Engineer: The target is a barstar family protein from an unclassified Streptomyces.

Target sequence: MVDRLPVDEVAPESGLLYVARLDGRRMGDRDGVFARFQEELRLPDYFGWNWDALIDCLRDLRWLGAERCLLVVEHAEALLADHPGERAELLETLERLSAGSAGGAGRGRVPLRVVLLAD

Starting minibinder: MKLSRADLFRALIQLANELDEDSPDSSGFIFDVRYDRDDGSFRIEPRSILPGQEEAVEKAIAFIERLNRQ

This is the structural model for those sequences.
């Protein structure tokens, strides 16, 4: 329940928060990344299963019905561990998307925060 | 007492809510949190510090330090 539904009792002025938990152990390659993102962020049926399509979805997120989004990547050391180029590109993209939403959410985008949790 | 996985997740949600309330312009940073299972402590290493993120990073570090003292 907690990892898929908004919890807004803590910060009602900040708006409804959608929390996604992404298991890095299931994201060792791009297919795993696309599958976990599609499932946990409820990506629309038109998601094209490529990096550009994923980035476009992450810029939008309006289908979630929330006003802000928190992504937690669990076991983050396993995320694309054998694909360091793709790992670096994904993390760099998430950093840019997270930074780009600050103060610029006036286009109806859902602001995004990302936490990489290693254990 | 070591935190359960559920308690850790709840703490990260609380951190996100505090940052959005106290530092709304900082909503766009990403950071690494590492949990040491042997001593039950957390470390935080911000991946990037963009202009305007310094306050949020300081708050996140302070939050993790409070968590570790519990």
């Amino acid at each position: 329940m907690v990892d898929r539904l908004p919890v807004d009792e803590v910060a009602p002025e900040s708006g409804l928060l959608y929390v996604a938990r992404l298991d890095g152990r299931r994201m060792g390659d791009r297919d795993g990344v696309f599958a976990r993102f599609q499932e946990e962020l409820r990506l629309p049926d038109y998601f094209g299963w490529n990096w550009d399509a994923l980035i476009d979805c992450l810029r939008d997120l309006r289908w979630l019905g929330a006003e802000r989004c928190l992504l937690v990547v669990e076991h983050a050391e396993a995320l694309l561990a054998d694909h360091p180029g793709e790992r670096a590109e994904l993390l760099e993209t998430l950093e840019r998307l997270s930074a780009g939403s600050a103060g610029g959410a006036g286009r109806g985008r859902v602001p995004l925060r990302v936490v990489l949790l290693a254990d | 007492m070591k935190l359960s996985r559920a308690d850790l997740f709840r703490a990260l949600i609380q951190l996100a809510n505090e940052l959005d309330e106290d530092s709304p312009d900082s909503s766009g940073f990403i950071f690494d949190v590492r949990y040491d299972r042997d001593d039950g402590s957390f470390r935080i290493e911000p991946r990037s510090i963009l202009p305007g993120q310094e306050e949020a990073v300081e708050k996140a570090i302070a939050f993790i330090e409070r968590l570790n003292r519990q």

Analyst: Every structure and outcome here is a computed prediction, untested by experiment.

Engineer: The first candidate swaps the binder's isoleucine 30 to methionine and aspartate 32 to valine. What happens?

Analyst: Predicted affinity is higher, so this becomes the current lead. Both positions lie on the binder's first strand. Met30 keeps isoleucine's contacts with target Leu94, Glu95, Val114 and Leu116, and also reaches Leu91. Val32 rests against target Leu116 as aspartate did, without the charge. Either may suit this greasy patch better.

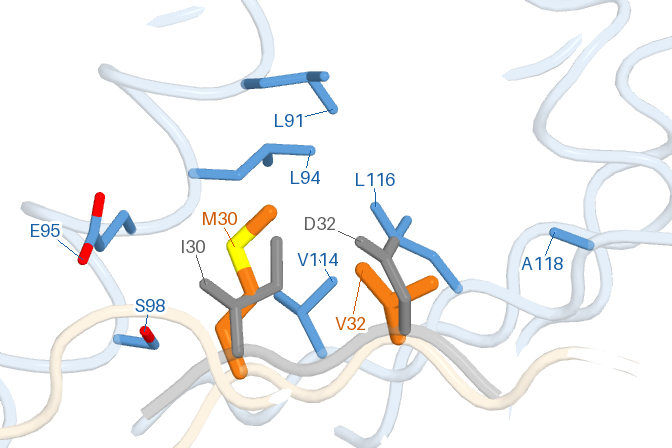
Isoleucine 30 to methionine and aspartate 32 to valine near target Leu91 and Leu116, with old side chains gray, new ones orange and target residues blue. The close-ups each come from a single predicted structure, whose polar contacts are dashed; only those that persist from model to model count as bonds in the text.

Engineer: What about leucine 12 to valine, aspartate 20 to alanine, serine 26 to methionine and glycine 28 to aspartate?

Analyst: The modelled interface deteriorates sharply, leaving no reliable placement. In the lead's first helix, Leu12 touches target Val115 and Leu117, while Asp20 forms salt bridges with target Arg68 and Arg113. Shortening either could be costly, though the loop swaps may contribute.

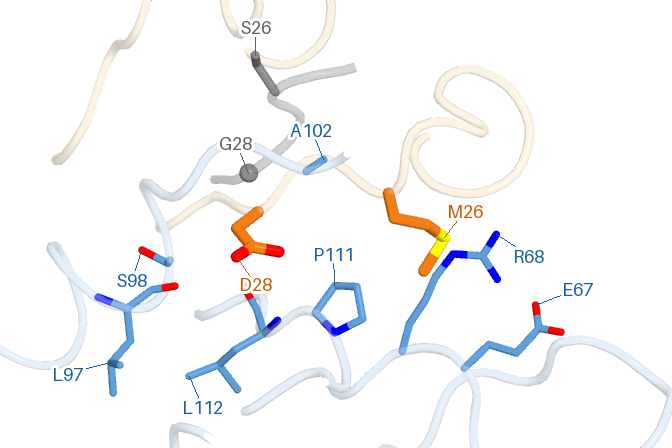
Glycine 28 to aspartate and serine 26 to methionine, with target Ser98 and Ala102.

Engineer: And phenylalanine 9 to tryptophan, asparagine 17 to glutamate, phenylalanine 29 to tryptophan and serine 48 to tyrosine?

Analyst: These are expected to reduce affinity. The larger rings find new partners, but binder position 17 loses its hydrogen bond to target Arg68, and Met30 slips off target Leu91. Those losses may outweigh the added packing.

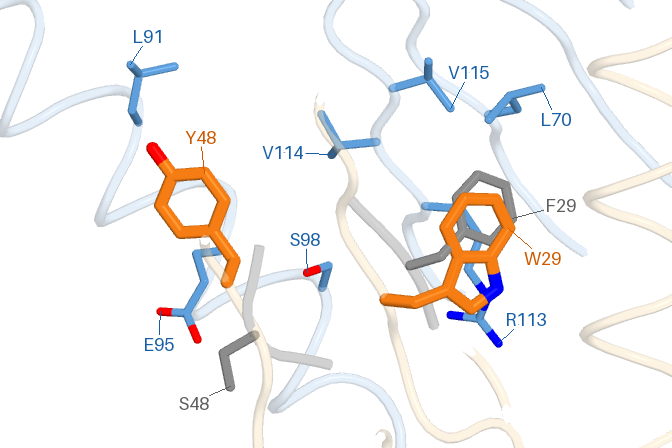
Phenylalanine 29 to tryptophan and serine 48 to tyrosine, with target Val115 and Glu95.

Engineer: Serine 27 to proline, alone?

Analyst: Predicted affinity is essentially unchanged. This binder loop residue only grazed the target, and proline's new contact with target Ala99 brings no evident benefit. The lead keeps serine.

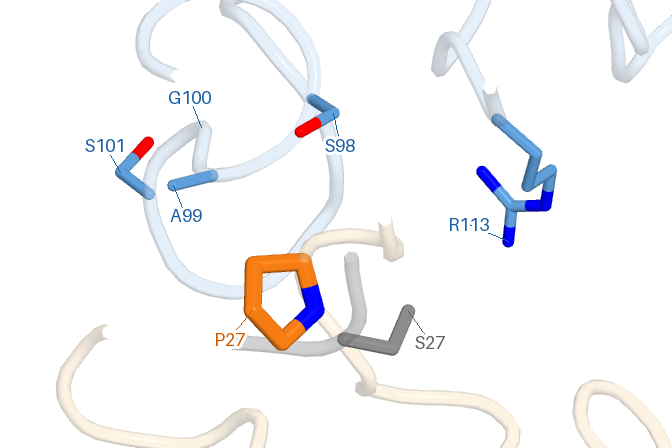
Serine 27 to proline near target Ala99.

Engineer: How does tyrosine 35 to asparagine fare?

Analyst: The modelled interface holds steady, and the lead stays. This strand position hydrogen-bonds to target Ala118 backbone to backbone, which asparagine does too.

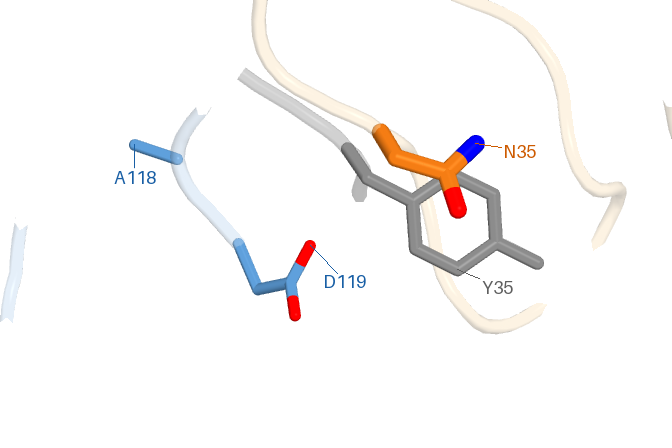
Tyrosine 35 to asparagine beside target Ala118 and Asp119.

Engineer: Aspartate 20 to tryptophan with phenylalanine 29 to methionine?

Analyst: The pair is predicted to destabilize the complex severely. Binder Trp20 lies against target Leu17, Arg68 and Arg113 but cannot form salt bridges. Met29 loses phenylalanine's packing against target Leu70 and Arg113, along with the backbone bond to Val114. Both losses plausibly matter.

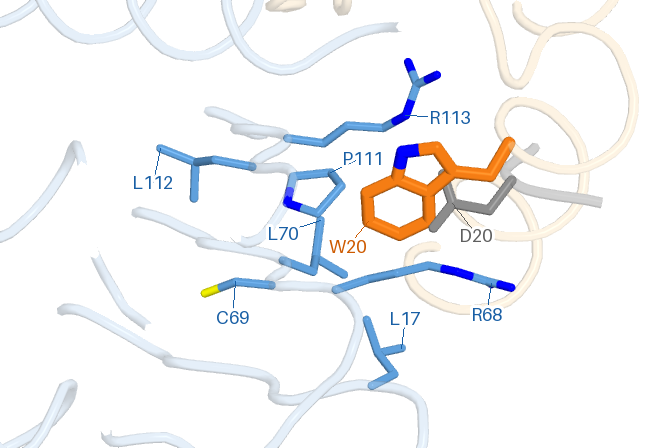
Aspartate 20 to tryptophan among target Leu17, Arg68 and Arg113.

Engineer: What of isoleucine 13 to tryptophan and asparagine 17 to alanine?

Analyst: Predicted affinity falls steeply, and no dependable binding arrangement emerges. Tryptophan may be too bulky where the helix's Ile13 meets target Val19, and alanine cannot replace the side-chain hydrogen bond to target Arg68.

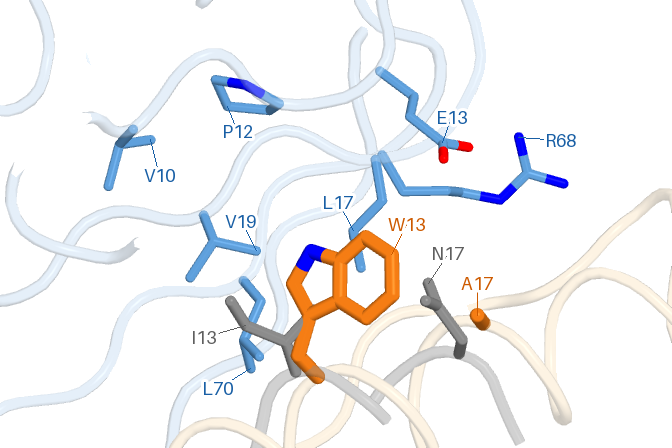
Isoleucine 13 to tryptophan and asparagine 17 to alanine, with target Val19 and Arg68.

Engineer: Arginine 5 to glutamine?

Analyst: That is predicted to diminish binding. Early in the binder's helix, Arg5 forms a salt bridge with target Glu74 and a hydrogen bond with His75. Shorter, neutral glutamine only brushes them, suggesting that charge or reach helps here.

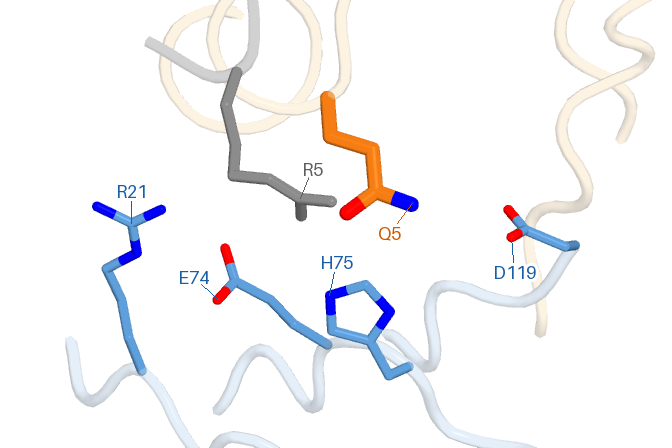
Arginine 5 to glutamine near target Glu74 and His75.

Engineer: Next come serine 26 to lysine, glycine 28 to serine, methionine 30 to glutamate and arginine 37 to leucine.

Analyst: The modelled interface deteriorates drastically, with no credible docking. Glutamate at binder position 30 would put a charge among target leucines and beside Glu95, a likely penalty. The three loop positions had little target contact, but could affect the binder's shape.

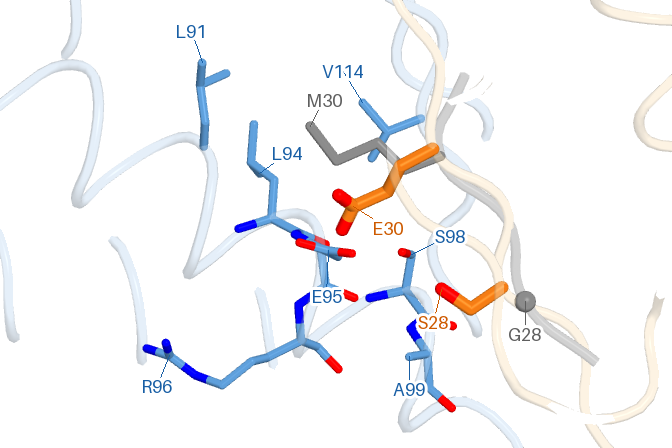
Methionine 30 to glutamate and glycine 28 to serine, laid onto the earlier design's pose near target Leu94, Glu95 and Ser98.

Engineer: And serine 26 to threonine, glycine 28 to glutamate, arginine 37 to isoleucine and arginine 47 to leucine?

Analyst: Predicted affinity is far lower, and the binder's position is uncertain. Leucine cannot keep the salt bridge from binder Arg47 to target Glu95. Gly28 is also replaced again, and its loop may need glycine's flexibility, though no candidate so far isolates that.

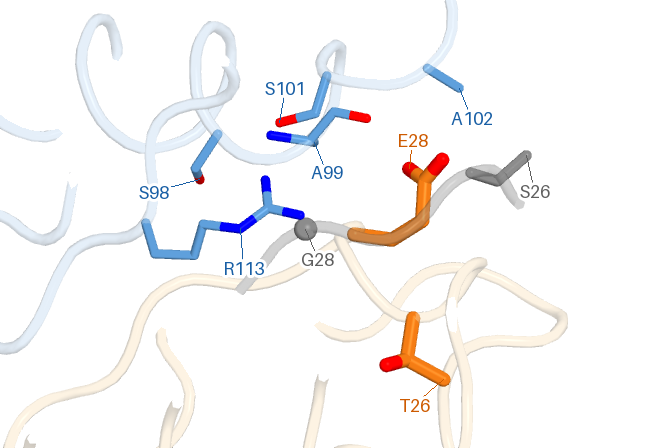
Glycine 28 to glutamate and serine 26 to threonine, laid onto the earlier design's pose near target Ser98 and Ala102.

Engineer: Glutamate 21 to methionine plus phenylalanine 29 to tyrosine?

Analyst: Predicted binding barely moves, so neither is kept. Binder Met21 removes a negative charge near target Glu13. Tyr29 retains the contact with target Arg113 and the backbone bond to Val114, but leaves Leu70. The effects may be small or may cancel.

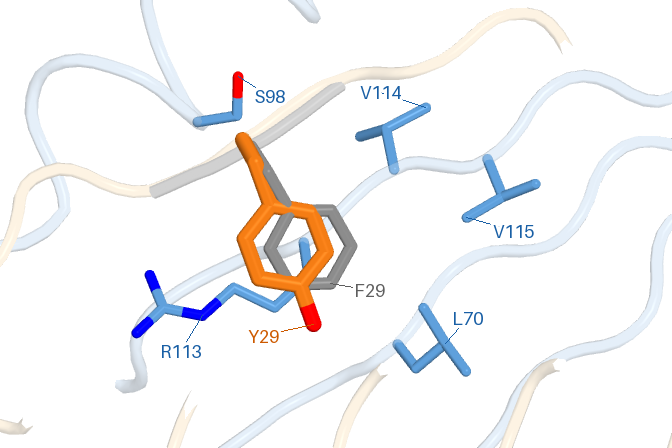
Phenylalanine 29 to tyrosine, with target Leu70, Arg113 and Val114.

Engineer: What does tyrosine 35 to arginine do?

Analyst: It is expected to enhance affinity and joins Met30 and Val32 in the current lead. The backbone bond to target Ala118 is unchanged, so the contacts don't explain the gain. Attraction to nearby target Asp119 is conceivable, but no salt bridge from Arg35 appears.

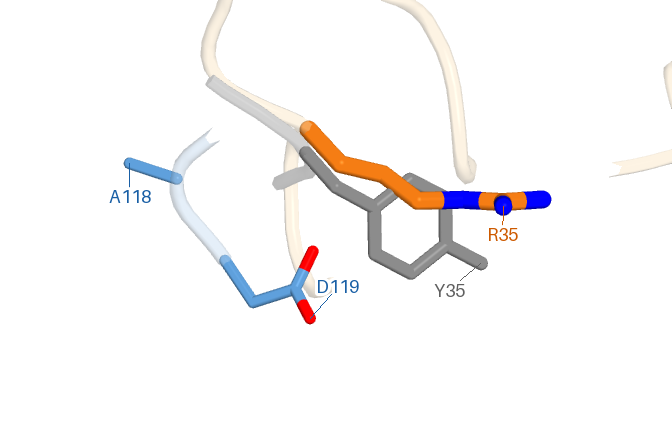
Tyrosine 35 to arginine beside target Ala118 and Asp119.

Engineer: Now arginine 5 to tyrosine, aspartate 20 to alanine, glycine 28 to serine and phenylalanine 29 to methionine?

Analyst: This candidate is predicted to destabilize the complex greatly, and it finds no trustworthy pose. It removes the charges pairing binder Arg5 with target Asp119 and binder Asp20 with the target arginines, plus the ring against target Leu70. Their separate costs are unclear.

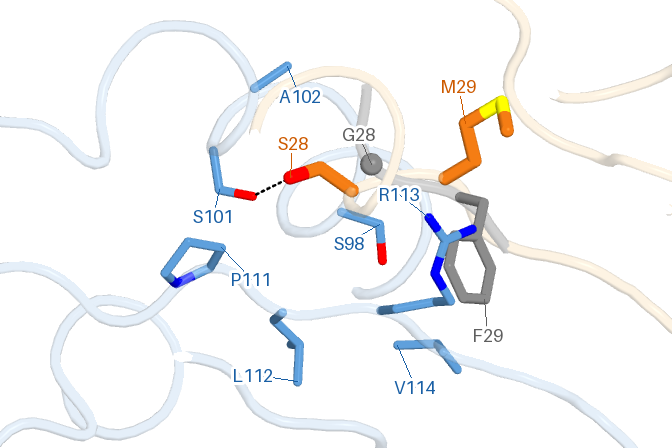
Glycine 28 to serine and phenylalanine 29 to methionine, with target Ser98 and Arg113.

Engineer: Leucine 8 to alanine with isoleucine 13 to glutamine?

Analyst: Expected affinity drops heavily. Binder Ala8 no longer reaches target Leu117, and Gln13 still meets target Val19 but offers it a polar group. This helix face seems to need hydrophobic cover for the target's sheet.

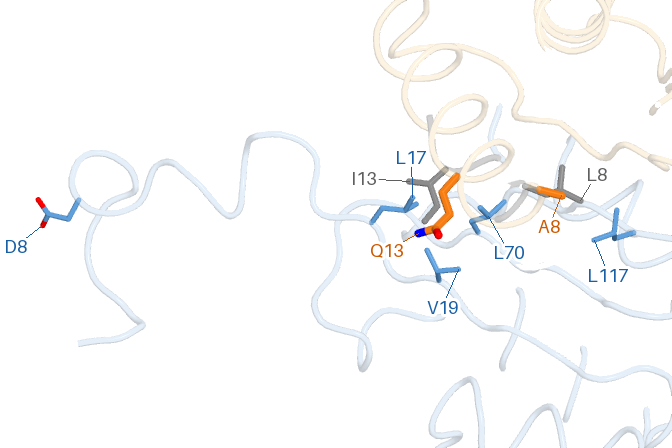
Isoleucine 13 to glutamine and leucine 8 to alanine, with target Val19 and Leu117.

Engineer: Aspartate 20 to glutamate and aspartate 25 to alanine?

Analyst: Together they are predicted to diminish binding. Binder Glu20 keeps the salt bridge to target Arg113 but loses the one to Arg68, so length may matter as well as charge. Loop position 25 makes no lasting target contact either way.

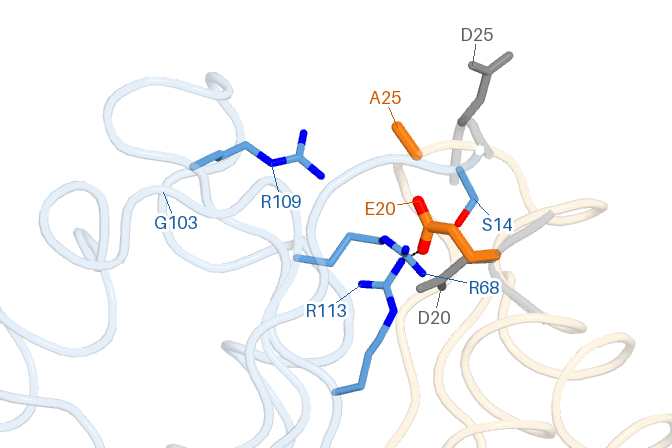
Aspartate 20 to glutamate and aspartate 25 to alanine, with target Arg68 and Arg113.

Engineer: Phenylalanine 29 to tryptophan by itself?

Analyst: Predicted affinity stays about level, and the lead keeps phenylalanine. Binder Trp29 still leans on target Arg113, though the Leu70 contact and Val114 backbone bond disappear. Another aromatic ring appears tolerable.

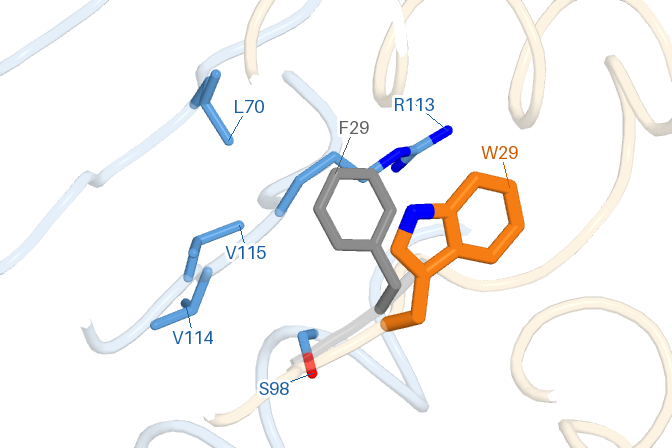
Phenylalanine 29 to tryptophan, with target Leu70 and Arg113.

Engineer: Consider phenylalanine 9 to aspartate, leucine 12 to glutamate, asparagine 17 to tryptophan and valine 32 to methionine.

Analyst: The modelled interface deteriorates badly. Binder position 9 loses its packing against target Val19, Arg21 and Val72. Glu12 gains a salt bridge to target Arg21, but both new acids sit near target Glu74, probably repelling it. Trp17 loses the bond to target Arg68, while Met32 stays on Leu116.

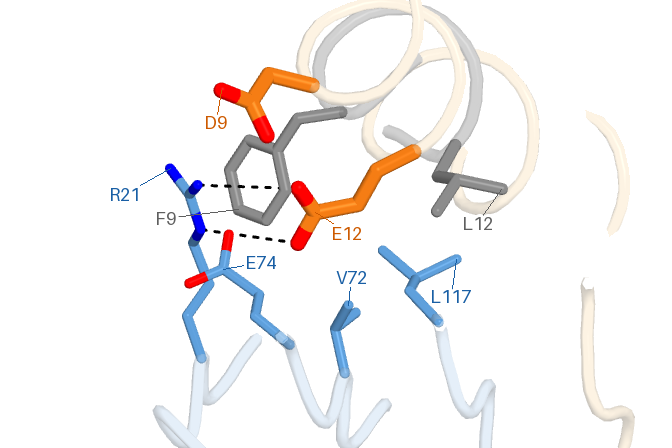
Leucine 12 to glutamate and phenylalanine 9 to aspartate near target Arg21 and Glu74, with the old binder laid onto the new pose.

Engineer: Asparagine 17 to arginine?

Analyst: Predicted affinity is lower. The hydrogen bond to target Arg68 goes, and binder Phe29 leaves target Leu70. Every replacement tried here accompanies a decline, suggesting that a compact, neutral hydrogen-bonding group fits best.

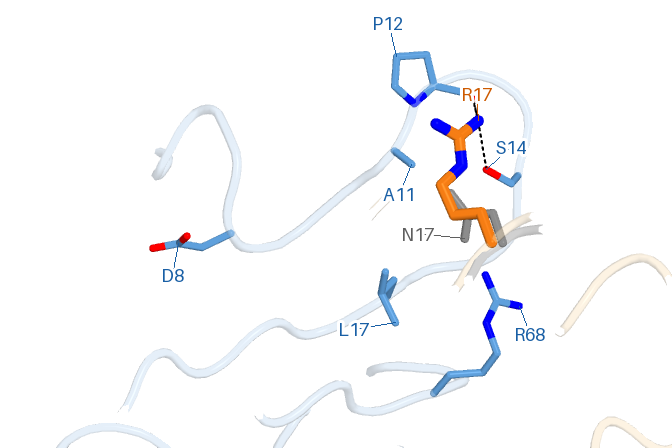
Asparagine 17 to arginine near target Leu17 and Arg68.

Engineer: What about serine 27 to proline, phenylalanine 29 to tryptophan, arginine 35 to glutamine and leucine 50 to glutamine?

Analyst: These are predicted to boost binding, and all enter the current lead. Binder Trp29 contacts target Leu70, Arg113 and now Val115, and its backbone bonds to Ser98 instead of Val114. Val33 also gains target Val115. Pro27, Gln35 and Gln50 only skim the target, giving up the bond from position 35 to Ala118 and the packing of 50 against Ala99. Pro27 and Trp29 were each neutral alone, so no single swap earns the credit.

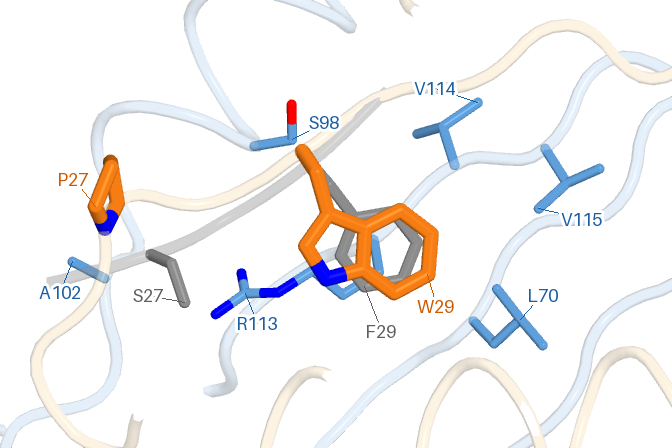
Phenylalanine 29 to tryptophan and serine 27 to proline, with target Leu70, Val115 and Ala102.

Engineer: Which design is best overall?

Analyst: That last candidate, with Pro27, Trp29, Met30, Val32, Gln35 and Gln50. Its interface is confidently modelled, and its predicted affinity is far above the starting design's.

Final sequence: MKLSRADLFRALIQLANELDEDSPDSPGWMFVVRQDRDDGSFRIEPRSIQPGQEEAVEKAIAFIERLNRQ

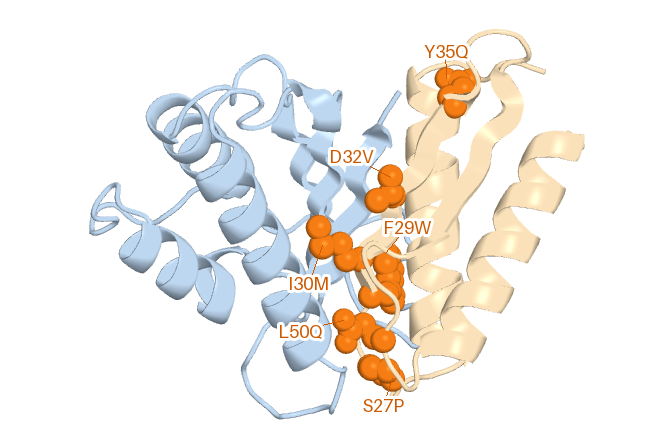
The final complex, with the target pale blue, the binder pale orange and side chains differing from the start as orange spheres.

Engineer: So what does this target want?

Analyst: The predictions favor a binder strand whose backbone, at positions 31 and 33, pairs with target Val114, Leu116 and Ala118. It carries an aromatic ring at 29 and hydrophobic side chains at 30, 32 and 33. Alongside, helix residues Leu8, Phe9, Leu12 and Ile13 supply a hydrophobic face toward the target's sheet.

At the edges, they favor binder Asn17 for target Arg68, Asp20 for Arg68 and Arg113, and Arg47 for Glu95. Binder Arg5 beats glutamine, although it ends up near target Arg21 without its salt bridge. They disfavor charging or shrinking the hydrophobic residues, adding acids near target Glu74, and replacing binder Asp20 or Gly28, though most of that evidence comes from combined swaps.